The target is a DUF2007 domain-containing protein from Thiothrix, and the sequence used may be just one domain of it. The site combines a largely hydrophobic helical face with a neighbouring loop region rich in polar and aromatic side chains.

Target sequence: MMKRVYTSATPMMASFLHDVLENAGIRCILKNYFLSGGTGELPVNETWPELWVQEADETRALAVIRLTLEARTNAPDWTCPSCHERIEGQFQACWNCGYTAESA

Starting minibinder, 87 residues: SPAGEARQIYLRAQRKLQRLMRRLKRERASPAEMERELNALLDEIKREFQEHLARVPEEEKLEIALKIALAMYPLMQTALDFLEANQ

Here is the predicted structure of the unmutated complex.
């Protein structure tokens, strides 16, 4: 059974998250992409692009989408306490050494 | 390292995006041209990340794919904000 995990007025965002899920190993279907016209115009809500996954993948897909979208924060840049590299605020782990405050 | 290379792709992409947006404003491009040019650049960046991900060892692919998503999202949002501001 297919479950909807995302919808957006912006086709660019729906296409992006489709690629994110596929790159994470989650097969998903992008619905209503052609109905939006592909121009970025605001569609009526019945024609908004949607992402659908198998029910078995729903929890994993929602987690990946949440991690991706919530990474956009106003958090200030930070310095990795392990390797001292300066890291942009939207990243929760150090690119250089893999340190993460949640696991430390 | 796979994460380090992904970061370099991101930093280059950020510079390309900023330069493109400045050029589109300077040339007073139409909204349709702005959208076409920004989509073309974003597609180029996606291809670069995909080529990198294909070279990543299997056991690291998910980790690197998530880092790529975290890098791509602010680039996409910046492009969308630019298009919205210049309608």

Every structure and effect on binding described here was predicted by computation, with nothing measured.

At the start, binder helices 2 and 3 covered the target's helical face around M12, F16 and V20, while helices 1 and 3 met target F91 and W95. All replacements were in the binder, and each mutant was built on and compared with the best design so far, called the reference.

The first mutant combined A3F, R7M and A69K. On helix 1, A3 grazed target W95, while R7 lay against W95, formed a salt bridge with target E88 and hydrogen-bonded to the target's R86 backbone. On helix 3, A69 rested on target V20. The predicted effect was negative, and no reliable binding pose emerged. Losing the salt bridge or pushing a lysine against a hydrophobic surface could each have contributed.

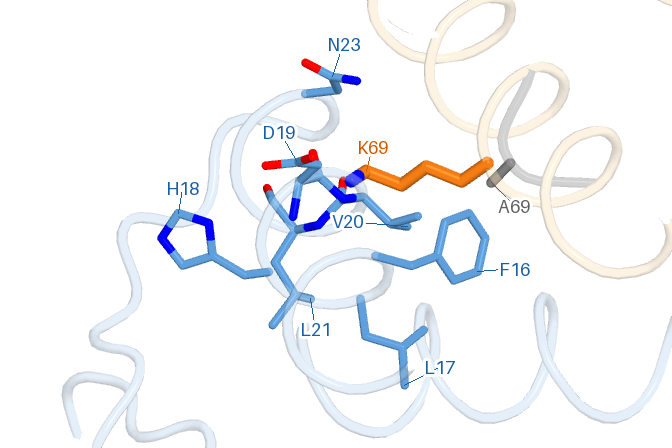
Binder A69K overlaid on the reference pose near target F16, D19 and V20, with the old side chain gray, the new one orange and target residues blue. Throughout, dashed lines are the polar contacts of just the one model drawn; a bond that most other predictions lack is treated as absent in the text.

Next came R7L, E35Q and Y73F. Besides the arginine, these involved E35 on helix 2, which skimmed target G38 to G40, and Y73 on helix 3, which sat among target M13, F16, T68 and L69. Predicted affinity decreased, and the binder's placement became uncertain. Leucine cannot make arginine's polar contacts, though the other replacements may also have mattered.

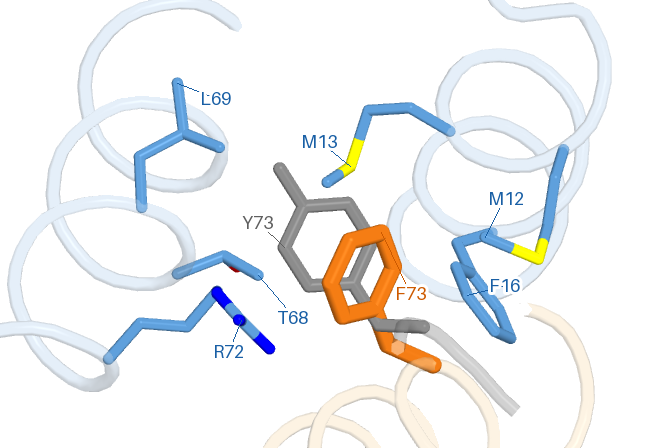
Binder Y73F with target M13, F16, T68 and L69.

A6V and Q50Y changed a helix 1 alanine lying against target W95 and a helix 2 glutamine that just reached target N23. The pair was predicted to be harmless but offered no gain, so it was not kept. In a shifted pose, Y50 met target D19, while V6 had no stable partner and helix 3 lost packing against target F91 and W95. Gains and losses may have cancelled.

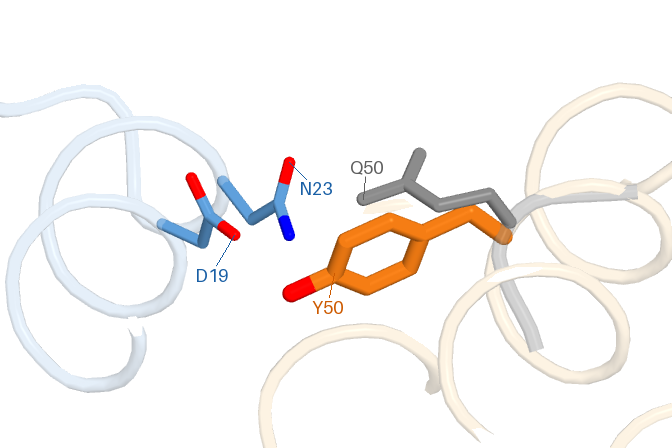
Binder Q50Y beside target D19 and N23, with the old binder overlaid on the new pose.

L66V shortened a helix 3 leucine that only brushed target V64. It was expected to hurt, and the complex could not be modelled with confidence. So light a contact explains little, although valine's branching near the backbone generally suits helices less well.

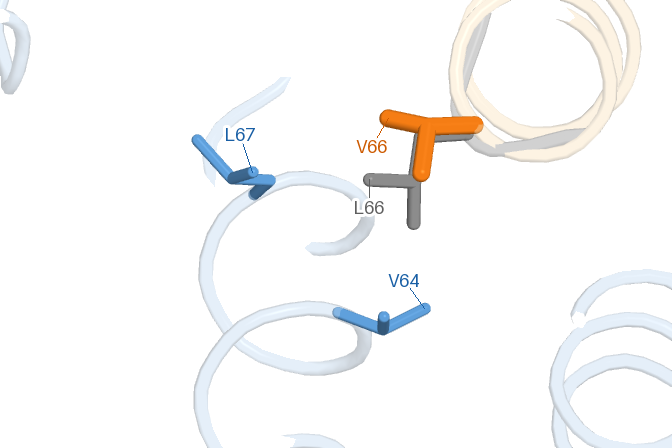
Binder L66V near target V64 and L67.

E35G removed the helix 2 side chain at the edge of target G38, T39 and G40. This was predicted to be harmful and left no dependable pose. Because the glutamate made so little contact, glycine loosening the helix is a plausible cause.

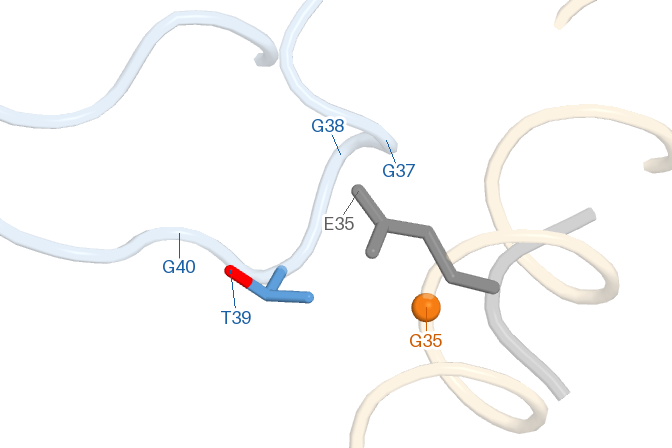
Binder E35G beside target G37 to G40.

A69L and A71M enlarged two helix 3 alanines, the first facing target V20 and the second target F91 and W95. Predicted affinity fell, with no convincing docked arrangement. One or both positions may have lacked room for a longer side chain.

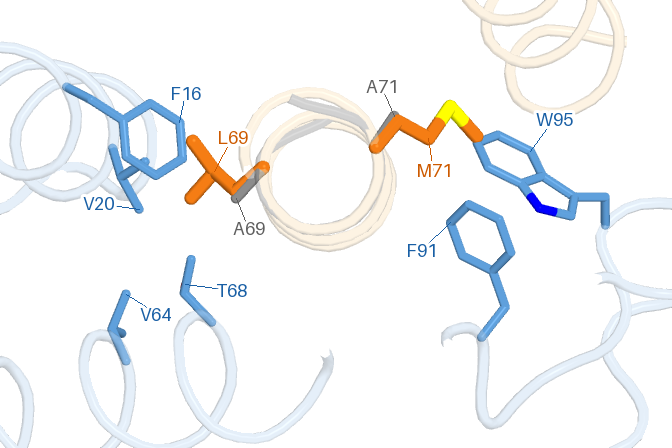
Binder A69L and A71M overlaid on the reference pose, with target V20, F91 and W95.

Another mutant paired R7L with Q77L. R7 held target R86, E88 and W95, whereas Q77 on helix 3 had no consistent partner. The combination was expected to hurt, and its pose was unresolved. The missing arginine is the likelier cause, but it was not tested alone.

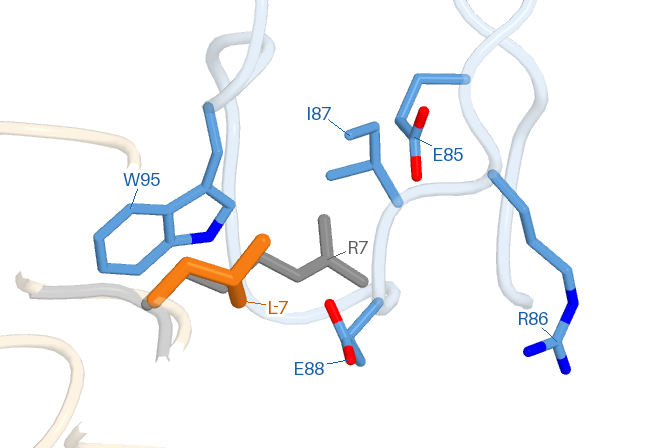
Binder R7L overlaid on the reference pose near target R86, E88 and W95.

M76V replaced a helix 3 methionine that lay across target M12, M13 and F16. Predicted affinity increased greatly, and this mutant became the reference. V76 retained the M12 and F16 contacts, and binder L70 gained a backbone hydrogen bond to target Q90. Binder Y10 let go of target Q90 and F91, and binder P74 also left Q90. The compact valine probably let the helix settle better against the hydrophobic face.

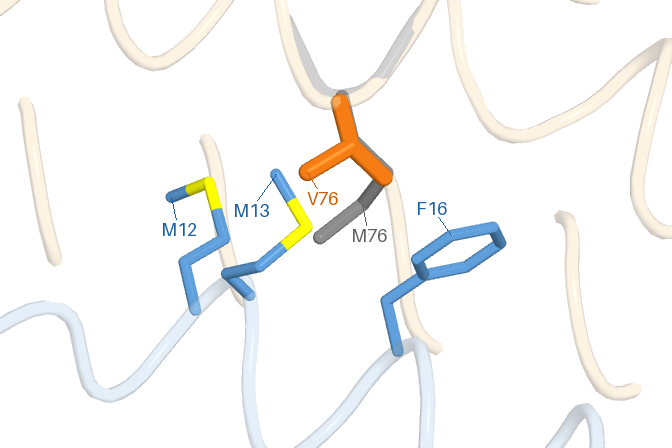
Binder M76V with target M12, M13 and F16.

With V76 in place, N39W altered a helix 2 asparagine that had only slight contact with target M12. The predicted effect was neutral, and the reference stayed. The tryptophan spread over target P11, M12, S15, Y33 and L35, but binder L70 lost its hydrogen bond to target Q90. Covering more surface apparently brought no net benefit.

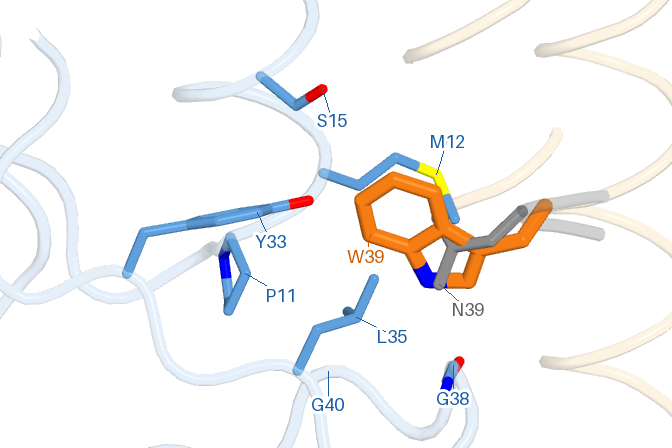
Binder N39W among target P11, M12, S15, Y33 and L35.

R7K, A69W and A71F were then tried together. R7 now paired with target E85 as well as E88 and kept its other contacts, A69 still met target V20, and binder A71 grazed target F91. The predicted effect was strongly negative, with no trustworthy pose. Lysine preserves the charge but not arginine's hydrogen-bonding geometry, and the two aromatic rings may have crowded the interface.

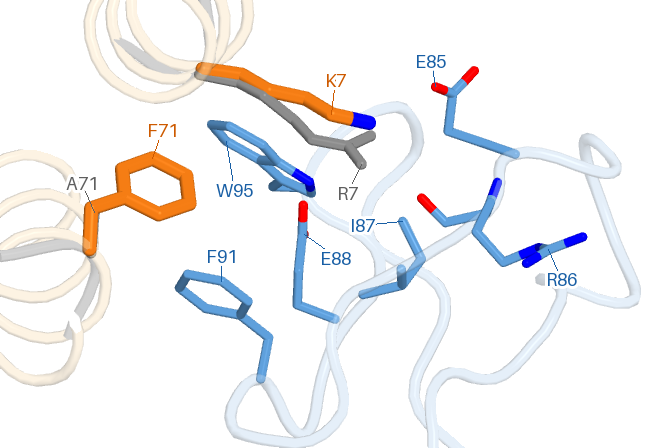
Binder R7K and A71F overlaid on the reference pose, with target E85, E88, F91 and W95.

K46V and L80Y replaced the helix 2 lysine paired with target D19 and the helix 3 leucine nestled against target T10, M12 and M13. Predicted affinity dropped sharply, and the binder could not be placed reliably. Valine cannot form the salt bridge, and tyrosine may have been too large for the leucine's niche.

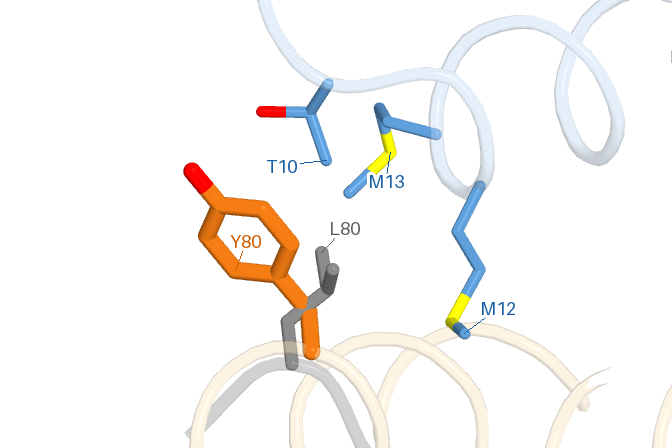
Binder L80Y overlaid on the reference pose near target T10, M12 and M13.

R7H, L38W and L42V changed the salt-bridging arginine and two helix 2 leucines, of which L38 skirted target M12 and L42 pressed against it. This mutant was predicted to be very harmful. H7 had no lasting contact, and W38 and V42 only grazed M12. The pose moved, bringing binder L11 and Q14 onto the target around F91, Q92 and T100, which seemingly could not offset the lost salt bridges and packing.

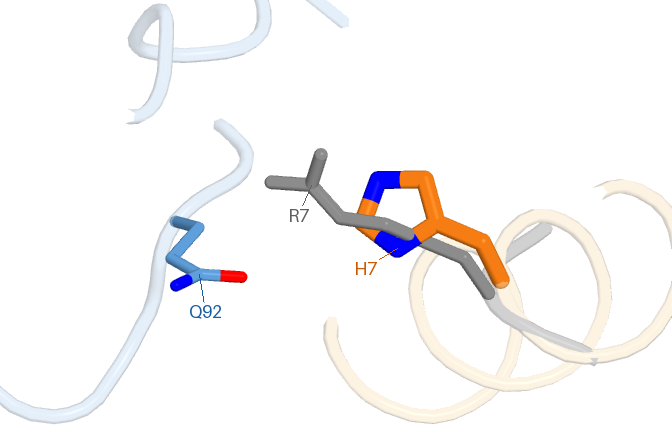
Binder R7H and target Q92, with the old binder overlaid on the new pose.

A3E and R7L replaced two helix 1 residues that both lay against target W95 in the reference. They were expected to hurt considerably. Neither new side chain held the target in the shifted pose, and binder L70 lost target Q90 and F91. Removing a positive charge and adding a negative one near the target's E85 and E88 was probably unfavorable.

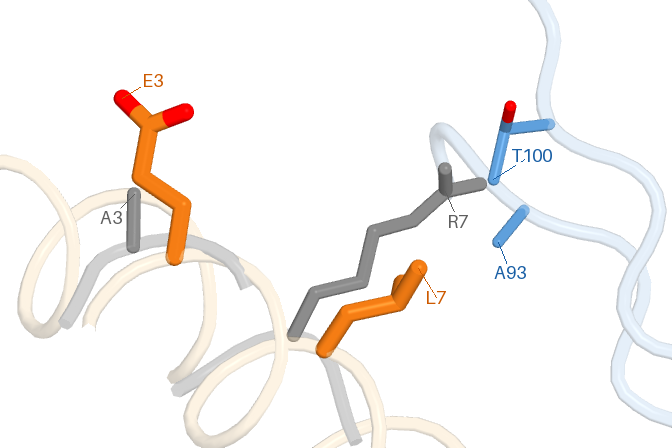
Binder R7L and A3E with target A93 and T100, the old binder overlaid on the new pose.

K67M, L70R and A79F all fell on helix 3. K67 had leaned on target W95, L70 had engaged target Q90 and F91, and A79 had touched target M12. The set was predicted to be helpful and was carried forward. M67 had no steady partner, F79 stayed on M12, and R70 lay against target L67 and A71, hydrogen-bonding to the L67 backbone. As the pose shifted, binder L11 reached target T100 and binder Q14 reached target F91 and Q92, while R7 gave up target E85, R86 and W95. Arginine's long stem and polar tip may have suited this arrangement, but no single replacement can take the credit.

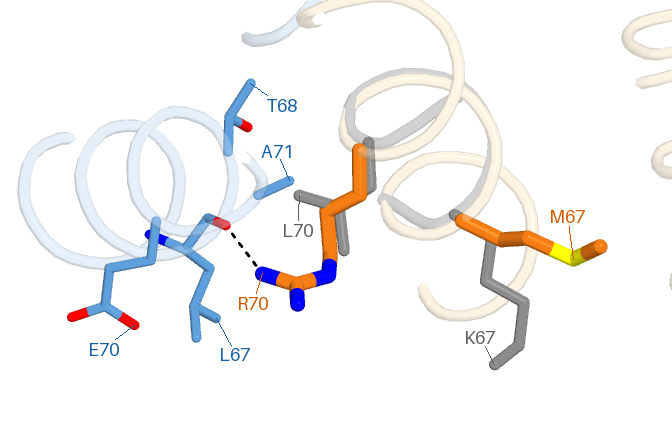
Binder L70R and K67M near target L67, T68 and A71, with the old binder overlaid on the new pose.

On that background came Y10N and R15V in helix 1. Y10 scarcely reached target Q92, while R15 hydrogen-bonded to the backbone of target C94 and W95 and touched target G98. Predicted affinity increased, making this the reference. N10 and V15 made only glancing contacts, binder Q50 gained a hydrogen bond to target N23, and binder L75 left target F91. These contacts do not clearly explain the gain.

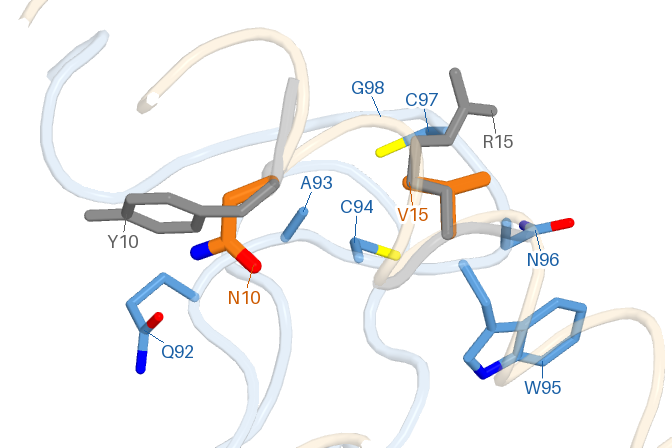
Binder R15V and Y10N beside target Q92, C94, W95 and G98.

Q14W, L62F and R70I followed. Q14 had rested on target F91 and hydrogen-bonded to target Q92 and A93, L62 on helix 3 had met target A24, and R70 had held target L67 and A71. A large decrease in affinity was predicted. W14 kept only the F91 contact and I70 only the A71 contact, although F62 added target V64. Binder L11, L17 and R19 also lost loop contacts. Trading hydrogen bonds for hydrophobic surface was a likely cost.

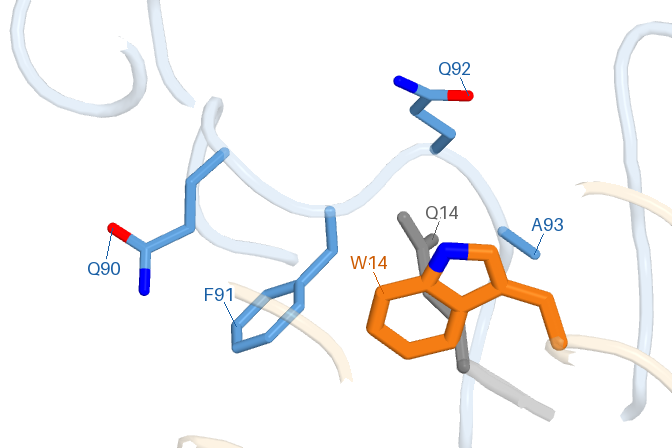
Binder Q14W with target Q90, F91, Q92 and A93.

The best design overall carried Y10N, R15V, K67M, L70R, M76V and A79F. It was predicted to bind far better than the start, with a confidently modelled interface.

Final sequence: SPAGEARQINLRAQVKLQRLMRRLKRERASPAEMERELNALLDEIKREFQEHLARVPEEEKLEIALMIARAMYPLVQTFLDFLEANQ

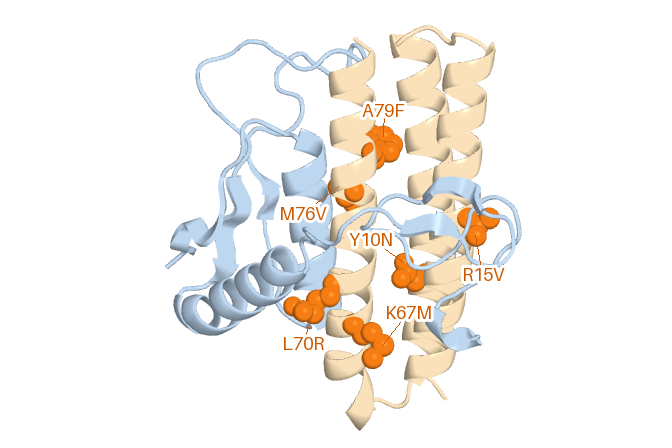
The final complex, with the target pale blue, the binder pale orange and side chains that differ from the start as orange spheres.

For this target, the predictions favored hydrophobic cover over its M12, M13 and F16, supplied by binder L42, M72, Y73, V76, F79 and L80. The clearest preference was valine over methionine at position 76, the only gain traced to a single replacement. Polar anchors surrounded this patch, with binder K46 at target D19, Q50 at target N23 and R70 at the target's L67 backbone.

In the favored pose, binder L17, Q18, M21 and R22 covered target F91 and W95, while binder Q14, Q18 and R19 supplied long polar side chains for hydrogen bonds to the loop backbone. Every mutant lacking binder R7 was predicted to be worse, although each had other replacements and the arginine ended up paired with target E102.

The predictions argued against glycine at binder position 35 and valine at 66. Less certainly, because the evidence came from combined replacements, they also disfavored enlarging binder A69, A71 or L80 and exchanging the polar anchors Q14, K46 or R70 for hydrophobic residues.